Q: The target is a MaoC-like domain-containing protein from Bacillaceae: METKYVSEVYNIPQDKLNQFAEASGGTGKIHIDPEYASQTSFGGTLVHGVLLFALIEKELEFRFPDWHQKGTLKATFVKPVRAGADFVICLEQNQNIEMDVTVICEEKTVVSGKAFIAK

The starting design is a 93-residue minibinder: MTLEARHTPDGVRLFDDDGERFVIDLDKDILRVVPLDEASDVALFGLAFARLAALLPDVDDDAIFATLAEARRRKAAGEDAAEVEIRIGELRQ

The two are predicted to dock like this:
């Protein structure tokens, strides 16, 4: 296992946010209403934190065959991700049973977390 | 906000800042996580999506979303869960 992994670049445009919102029921205006969102301090619509969480889970599922039986992901959402912004997911093993998880958007940490695999 | 998902052989436990939100076996109950019109747990849907995407690496994420959205509509209309399960199985083809 490599000690550091960086995902492909993710980009979630508005139409994909709308698809996720419809499918998941996460239809808050900050995610699906550009006019509303443009009036906020964010200046535009935001990717759902739970979609970011799901994408991190997907990366972990791909890399660890036993993730769905033994994995724990704990993640804190630190900064918003705008629709259409590029981001990457970084996994870095810092101890035998623990990995640092970060999401980097525009050279800033937007999600910070830990991933564990039980023995 | 902090989210924690703890996977065990018996299912996944999801916690937020207010405590434990749910426990569900995604392998057996993935259709139960498809939300209805009432208050649904978006995080639970996200976990189901992540599991399906990992099981179906050759299927586009948009197709998984579309299938789950169709499952939601059929479930809201009162259709049998077995028919929804067949639609998800078709993604594996």
């Amino acid at each position: 296992m490599e000690t550091k992994y960086v995902s492909e670049v993710y980009n979630i445009p508005q139409d994909k946010l709308n698809q996720f919102a419809e499918a998941s029921g996460g239809t808050g205006k900050i995610h699906i209403d550009p006019e509303y969102a443009s009036q906020t301090s964010f200046g535009g619509t935001l990717v759902h934190g739970v979609l970011l969480f799901a994408l991190i889970e997907k990366e972990l599922e791909f890399r660890f065959p036993d993730w769905h039986q033994k994995g724990t992901l704990k993640a804190t959402f630190v900064k918003p991700v705008r629709a259409g912004a590029d981001f990457v997911i970084c996994l870095e093993q810092n101890q035998n049973i623990e990995m640092d998880v970060t999401v980097i958007c525009e050279e800033k940490t937007v999600v910070s977390g830990k991933a564990f695999i039980a023995k | 906000m902090t989210l924690e998902a703890r996977h065990t052989p018996d299912g996944v436990r999801l916690f937020d800042d207010d405590g434990e939100r749910f426990v569900i076996d995604l392998d057996k109950d993935i259709l139960r996580v498809v939300p209805l019109d009432e208050a649904s747990d978006v995080a639970l849907f996200g976990l189901a999506f992540a599991r399906l995407a990992a099981l179906l690496p050759d299927v586009d994420d948009d197709a998984i979303f579309a299938t789950l959205a169709e499952a939601r509509r059929r479930k809201a209309a009162g259709e049998d869960a077995a028919e929804v399960e067949i639609r998800i199985g078709e993604l594996r083809q």

Where do they meet?

A: The binder's first strand pairs with the target strand running from G71 to F77. Its first helix lies against target V50, F53, E57 and K58, and its second reaches target K16, F20, E22 and A23. All structures and binding effects here, however plausible, are computed rather than measured.

Q: With that design as the baseline, what do the binder mutations L47K and F49V do?

A: L47 rests on target F53 and E57, while F49 grazes target A54 and L55. The variant is less likely to bind, by the model. K47 forms salt bridges with target E57 and E61, and V49 has no stable partner. The new charge pairs apparently cannot replace the lost hydrophobic packing.

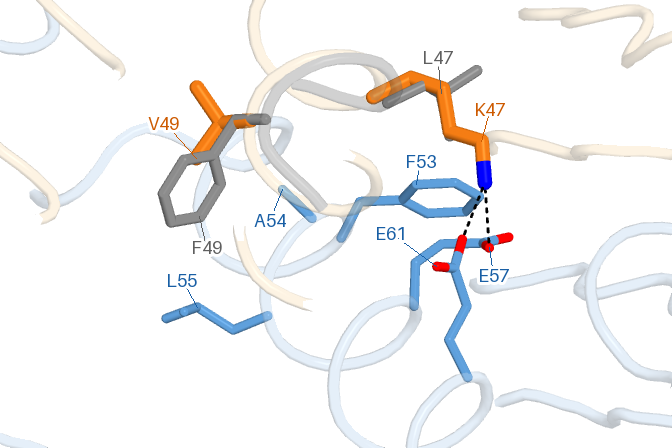
L47K and F49V near target F53, A54, E57 and E61, with old side chains gray, new ones orange and target residues blue. These views use one predicted model apiece and draw its polar contacts as dashes; the description keeps to bonds found in a majority of the models.

Q: What about V42E?

A: V42 touches target F20, S24, G26 and V50. Predicted binding is about the same, so the baseline stays. E42 keeps target G26 and V50 and makes a backbone hydrogen bond with target S24, perhaps offsetting the lost packing.

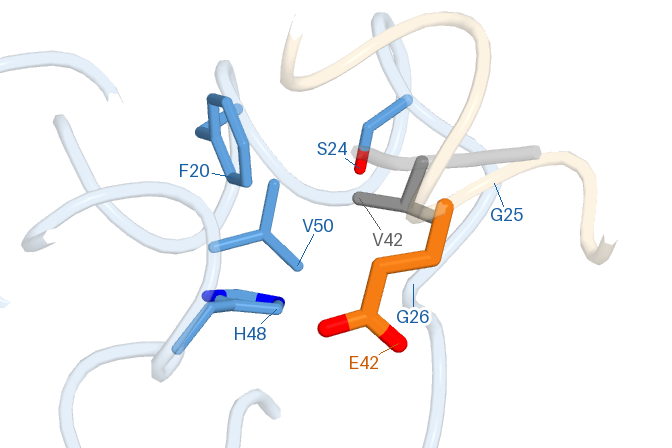
V42E among target F20, S24, G26 and V50.

Q: And M1G?

A: M1 meets target F77 through both packing and a backbone hydrogen bond. The model sees essentially no change. Glycine keeps the bond, suggesting that the side chain is dispensable.

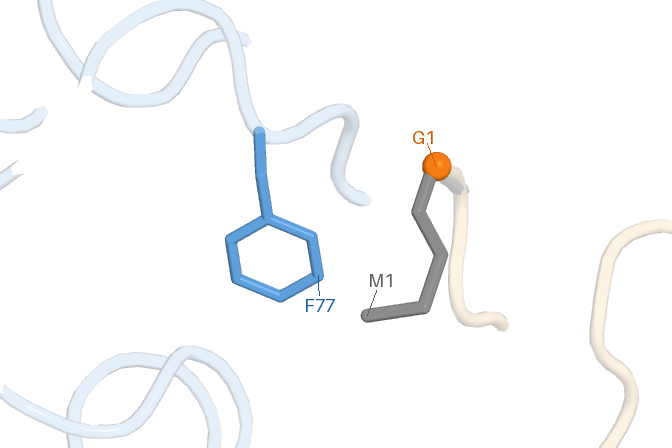
M1G beside target F77.

Q: How do R6T and D62E fare?

A: R6 skims target G71 and T72, and D62 forms a salt bridge with target K16. The variant is about as likely to bind, by the model. T6 stays peripheral and E62 only brushes target Q19, but binder D61 takes over the bridge, which may compensate.

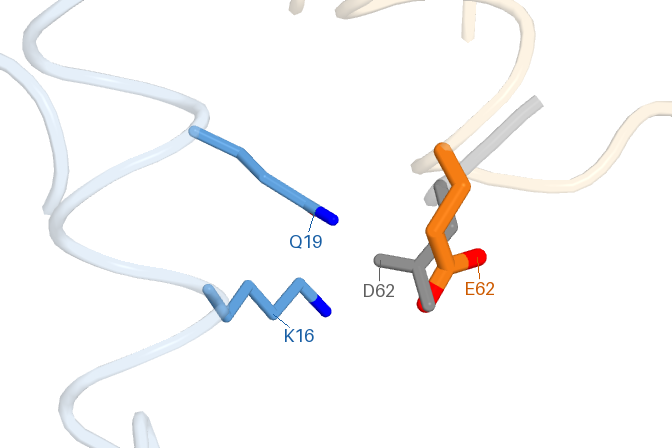
D62E near target K16 and Q19.

Q: What happens with L47V and A50V?

A: L47 contacts target F53 and E57, and A50 target E57 and K58. Binding becomes less likely in the model. V47 retains only target F53, V50 of the binder moves to target A54, and two salt bridges disappear. Valine's branching near the backbone may suit this helix poorly.

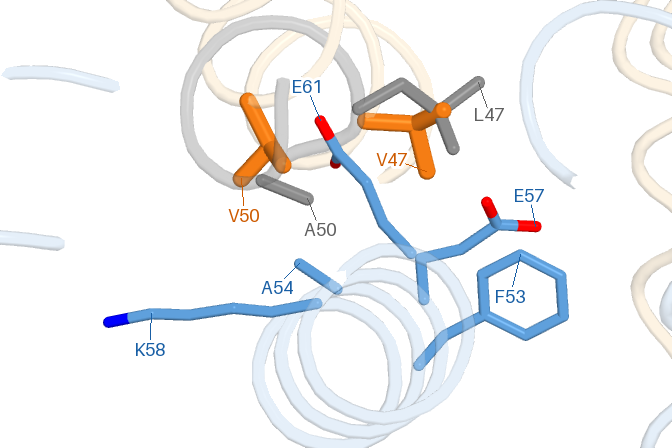
L47V and A50V facing target F53, A54, E57 and K58.

Q: And P35I with A50L?

A: P35 has no lasting target contact, while A50 sits against target E57 and K58. This pair is predicted to be less likely to bind. I35 remains unengaged, and L50 reaches target F53, A54 and E57. As with valine, extra bulk at 50 may disturb neighbouring packing, though neither variant isolates it.

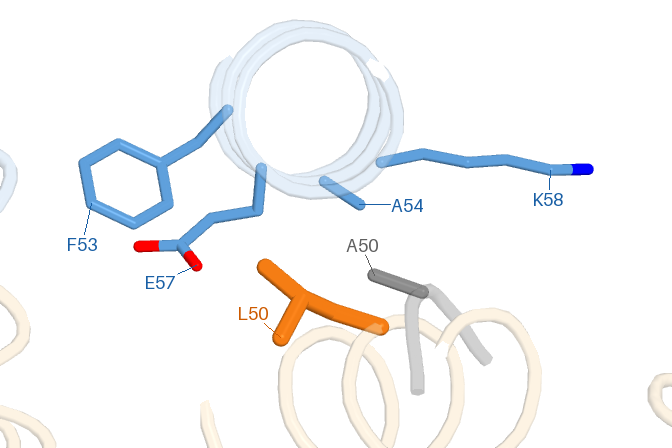
A50L against target F53, A54, E57 and K58.

Q: What do A53L and A54I do?

A: Binder A53 touches target K58, and binder A54 target E61. The variant is more likely to bind, by the model, and becomes the baseline. L53 adds target A54, while I54 adds target E57 and H68. The larger hydrophobic side chains probably fill space along the target helix, where even charged residues offer carbon-rich stems to lean on. Their separate contributions are unknown.

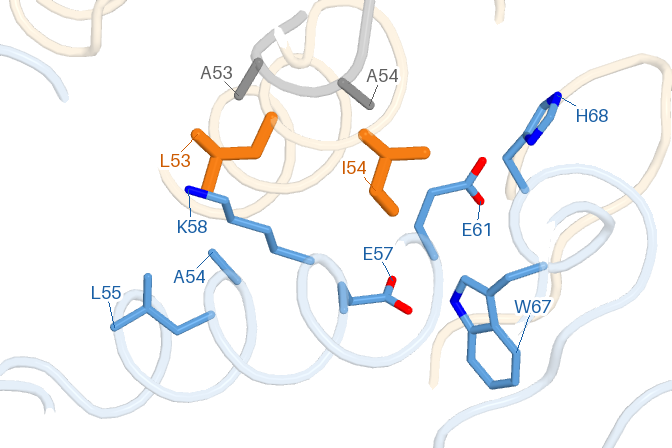
A53L and A54I near target A54, E57, K58, E61 and H68, with the old binder laid onto the new pose.

Q: From that baseline, what about R72H?

A: R72 hydrogen-bonds to the backbone of target E22 and lies along target S24 and G25. The modelled likelihood of binding falls. Histidine keeps the bond and target G25 but loses target S24, so arginine's reach may matter.

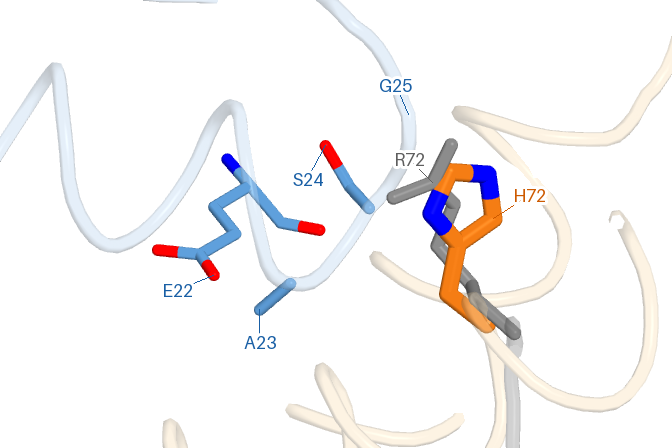
R72H beside target E22, S24 and G25.

Q: What if L3Y accompanies R72H?

A: L3 touches target F53 and F77 and pairs with the backbone of target A75, while R72 meets target E22, S24 and G25. This variant is also less likely to bind, by the model. Y3 adds target V50, but binder M1 loses its packing on target F77. Since R72H is unfavorable alone, tyrosine's own effect is unclear.

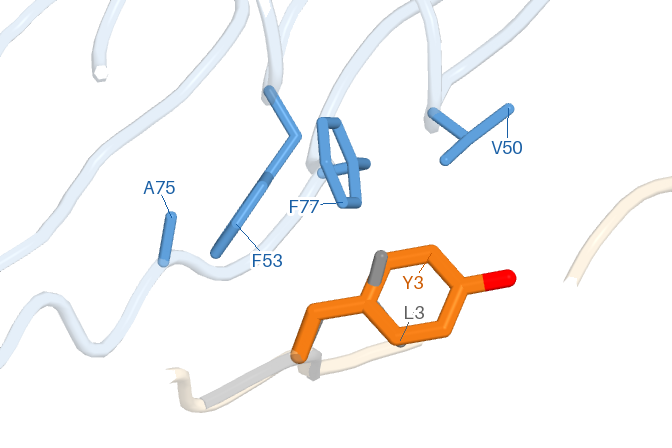
L3Y among target V50, F53, A75 and F77.

Q: How about D62L with L68K?

A: D62 now only brushes target Q19, and L68 rests on target A23. The model makes this variant far less likely to bind. Neither replacement holds a contact, and the binder shifts position. A charge in place of a hydrophobic contact is a plausible cause, though D62L may contribute.

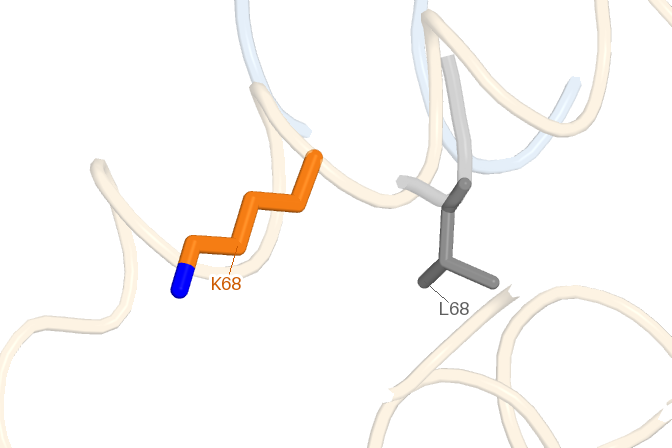
L68K, with the old binder laid onto the new pose.

Q: And R6A?

A: R6 lightly touches target G71 and T72. With alanine, binding is predicted to be less likely. The same faint contacts remain, so they do not explain the result.

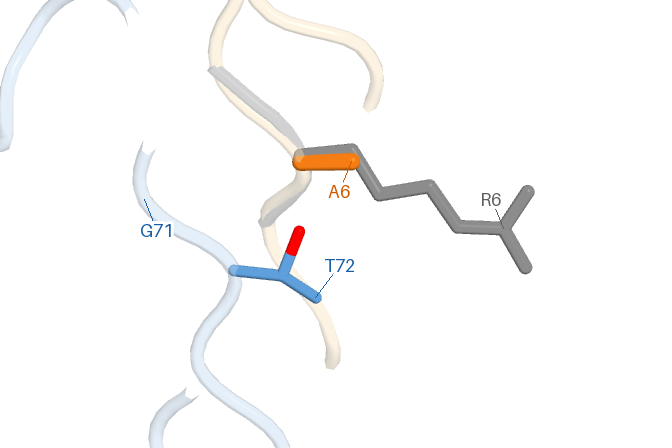
R6A near target G71 and T72.

Q: What does F45L do?

A: F45 leans on target S24. The variant is far less likely to bind, by the model. Leucine keeps that contact, but binder V42 loses its backbone bond to target S24, and binder L47 and L53 lose some packing. The ring may help seat the whole helix.

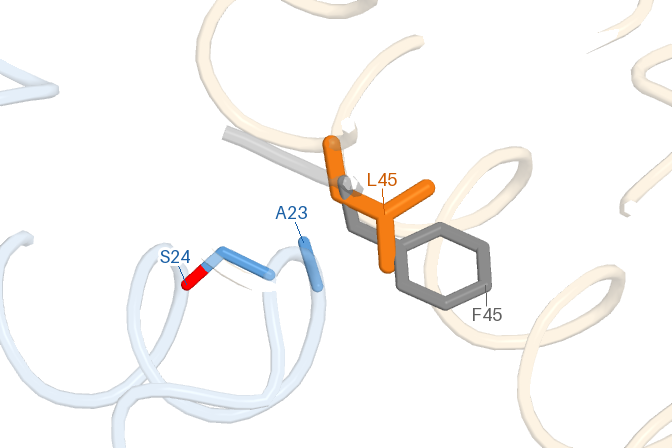
F45L beside target A23 and S24.

Q: What about A5Q and L47R?

A: A5 lies against target F53 and pairs with the backbone of target L73, while L47 touches target V50 and F53. Predicted binding becomes far less likely, with no reliable pose from which to read contacts. Long polar side chains probably fit this hydrophobic patch badly.

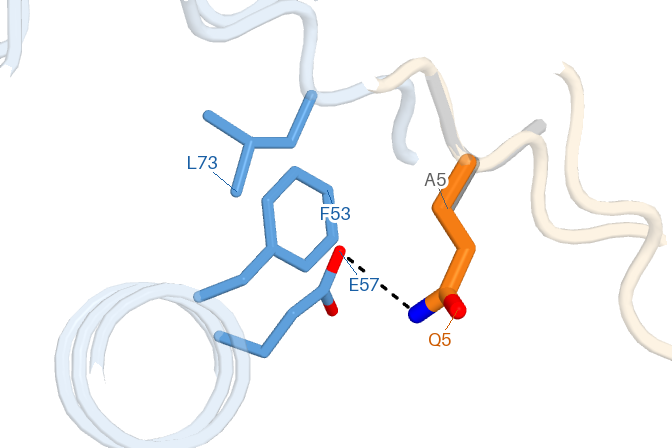
A5Q near target F53, E57 and L73.

Q: And R72Q?

A: R72 bonds to the backbone of target E22 and covers target S24 and G25. Glutamine leaves the design less likely to bind in the model. It bonds to the backbone of target S24 instead and loses the packing, again suggesting that length helps.

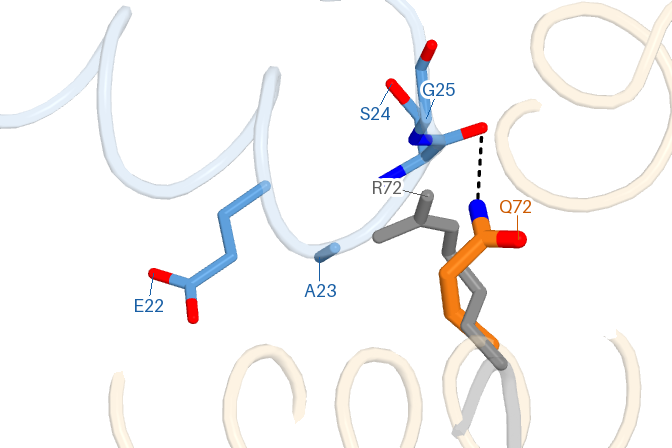
R72Q alongside target E22, S24 and G25.

Q: How do H7D and L68F fare?

A: H7 hydrogen-bonds to target E57, pairs with the backbone of target G71 and nestles against target W67, H68 and Q69. L68 touches target A23. By the model, the variant is far less likely to bind. F68 keeps its contact, but D7 retains only target H68 and Q69, and binder M1 and T2 lose contacts too. Repulsion between aspartate and target E57 may loosen the strand.

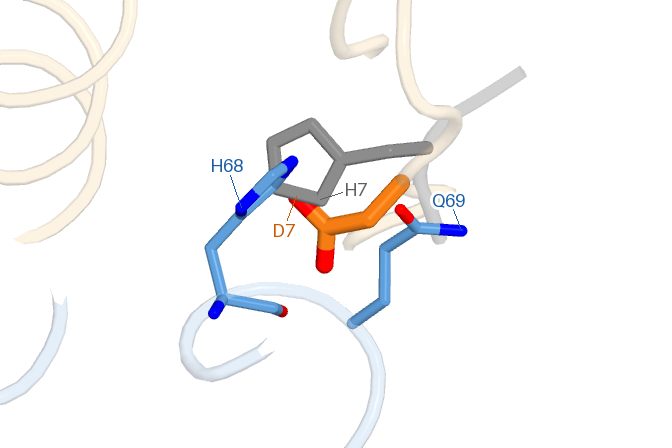
H7D near target H68 and Q69, with the old binder laid onto the new pose.

Q: What about L3A with P9L?

A: L3 spans target F53 and F77, and P9 touches target Q69. The computed likelihood of binding drops sharply. L9 gains a backbone bond to target Q69, but A3 no longer reaches target F77, and binder F49 loses target F20 and L51. Reduced hydrophobic cover may be responsible, although removing proline could also alter the loop.

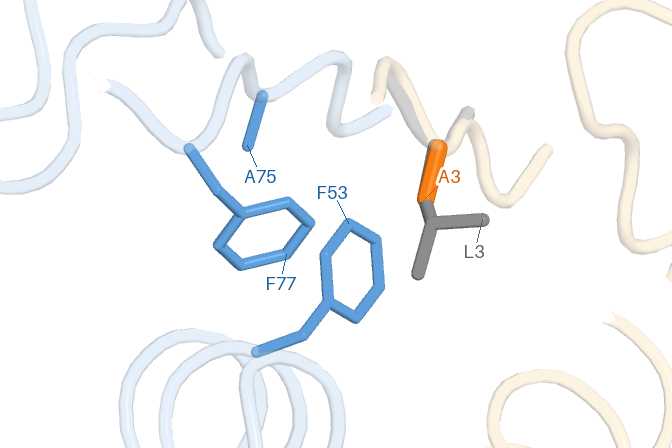
L3A facing target F53, A75 and F77.

Q: And H7Q with I54F?

A: H7 bonds to target E57 and G71 beside target W67, H68 and Q69, while I54 contacts target E57, E61 and H68. The pair is far less likely to bind, the model predicts. Q7 keeps both bonds but loses target Q69, and F54 trades target E57 and H68 for F62. Shape seems to matter beyond hydrogen bonding, at either position or both.

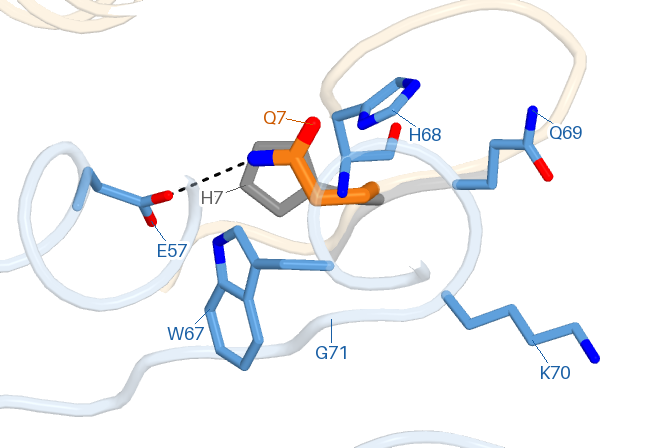
H7Q among target E57, W67, H68, Q69 and G71.

Q: What happens with H7N and I54A?

A: H7 sits between target E57 and the stretch from W67 to G71, and I54 against target E57, E61 and H68. Binding is again far less likely in the model. N7 adds hydrogen bonds to the target backbone but loses target W67 and Q69, while binder A54 reaches only target E61. The extra bonds apparently cannot repay the packing lost at both positions.

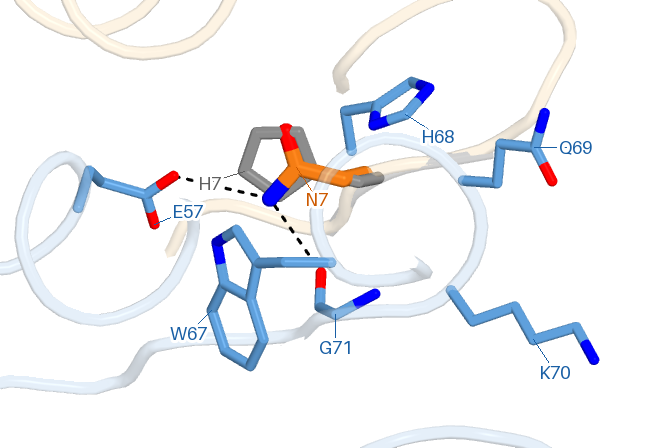
H7N near target E57, W67, H68, K70 and G71.

Q: What does L47F do?

A: L47 rests on target V50 and F53. The variant is more likely to bind, by the model, and becomes the baseline. F47 has the same partners, so its ring probably covers them more fully. That fits the poorer predictions for variants carrying lysine, arginine or the smaller valine here.

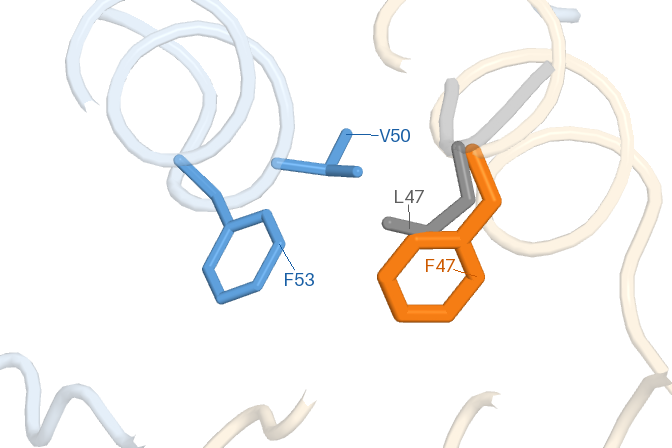
L47F against target V50 and F53.

Q: Which design is best overall?

A: The one carrying L47F, A53L and A54I. By the model, it is far more likely to bind than the start, and its interface is confidently predicted.

Its sequence is: MTLEARHTPDGVRLFDDDGERFVIDLDKDILRVVPLDEASDVALFGFAFARLLILLPDVDDDAIFATLAEARRRKAAGEDAAEVEIRIGELRQ

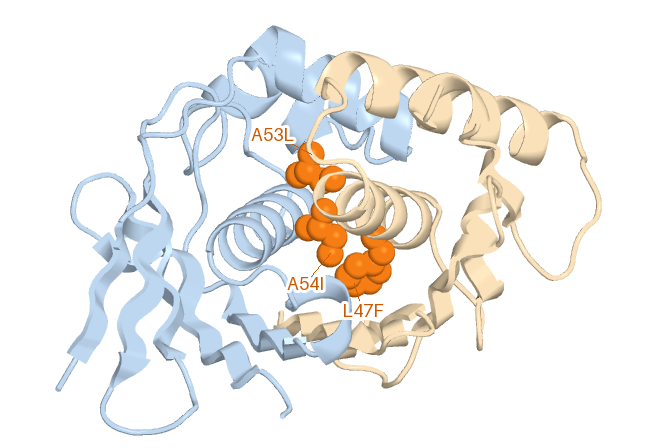
The final complex, with the target pale blue, the binder pale orange and the side chains changed by L47F, A53L and A54I as orange spheres.

Q: What does this target want from a binder?

A: The predictions favor a strand paired with target G71 to F77, with binder L3 and a small A5 against target F53, and binder H7 linking target E57 to the region around target H68. On the binder's first helix, they favor phenylalanine at 45 by target S24 and at 47 over target V50 and F53, a small residue at 50, and larger aliphatic residues at 53 and 54. On its second, they favor a hydrophobic residue at 68 by target A23 and arginine at 72. Several of these preferences rest on paired mutations, so those at 45, 47 and 72 are the clearest.

Binder positions 1 and 42 appear more tolerant. The predictions discourage burying charges against the target's hydrophobic surfaces, shrinking the side chains that cover them, and giving up packing for extra salt bridges or hydrogen bonds.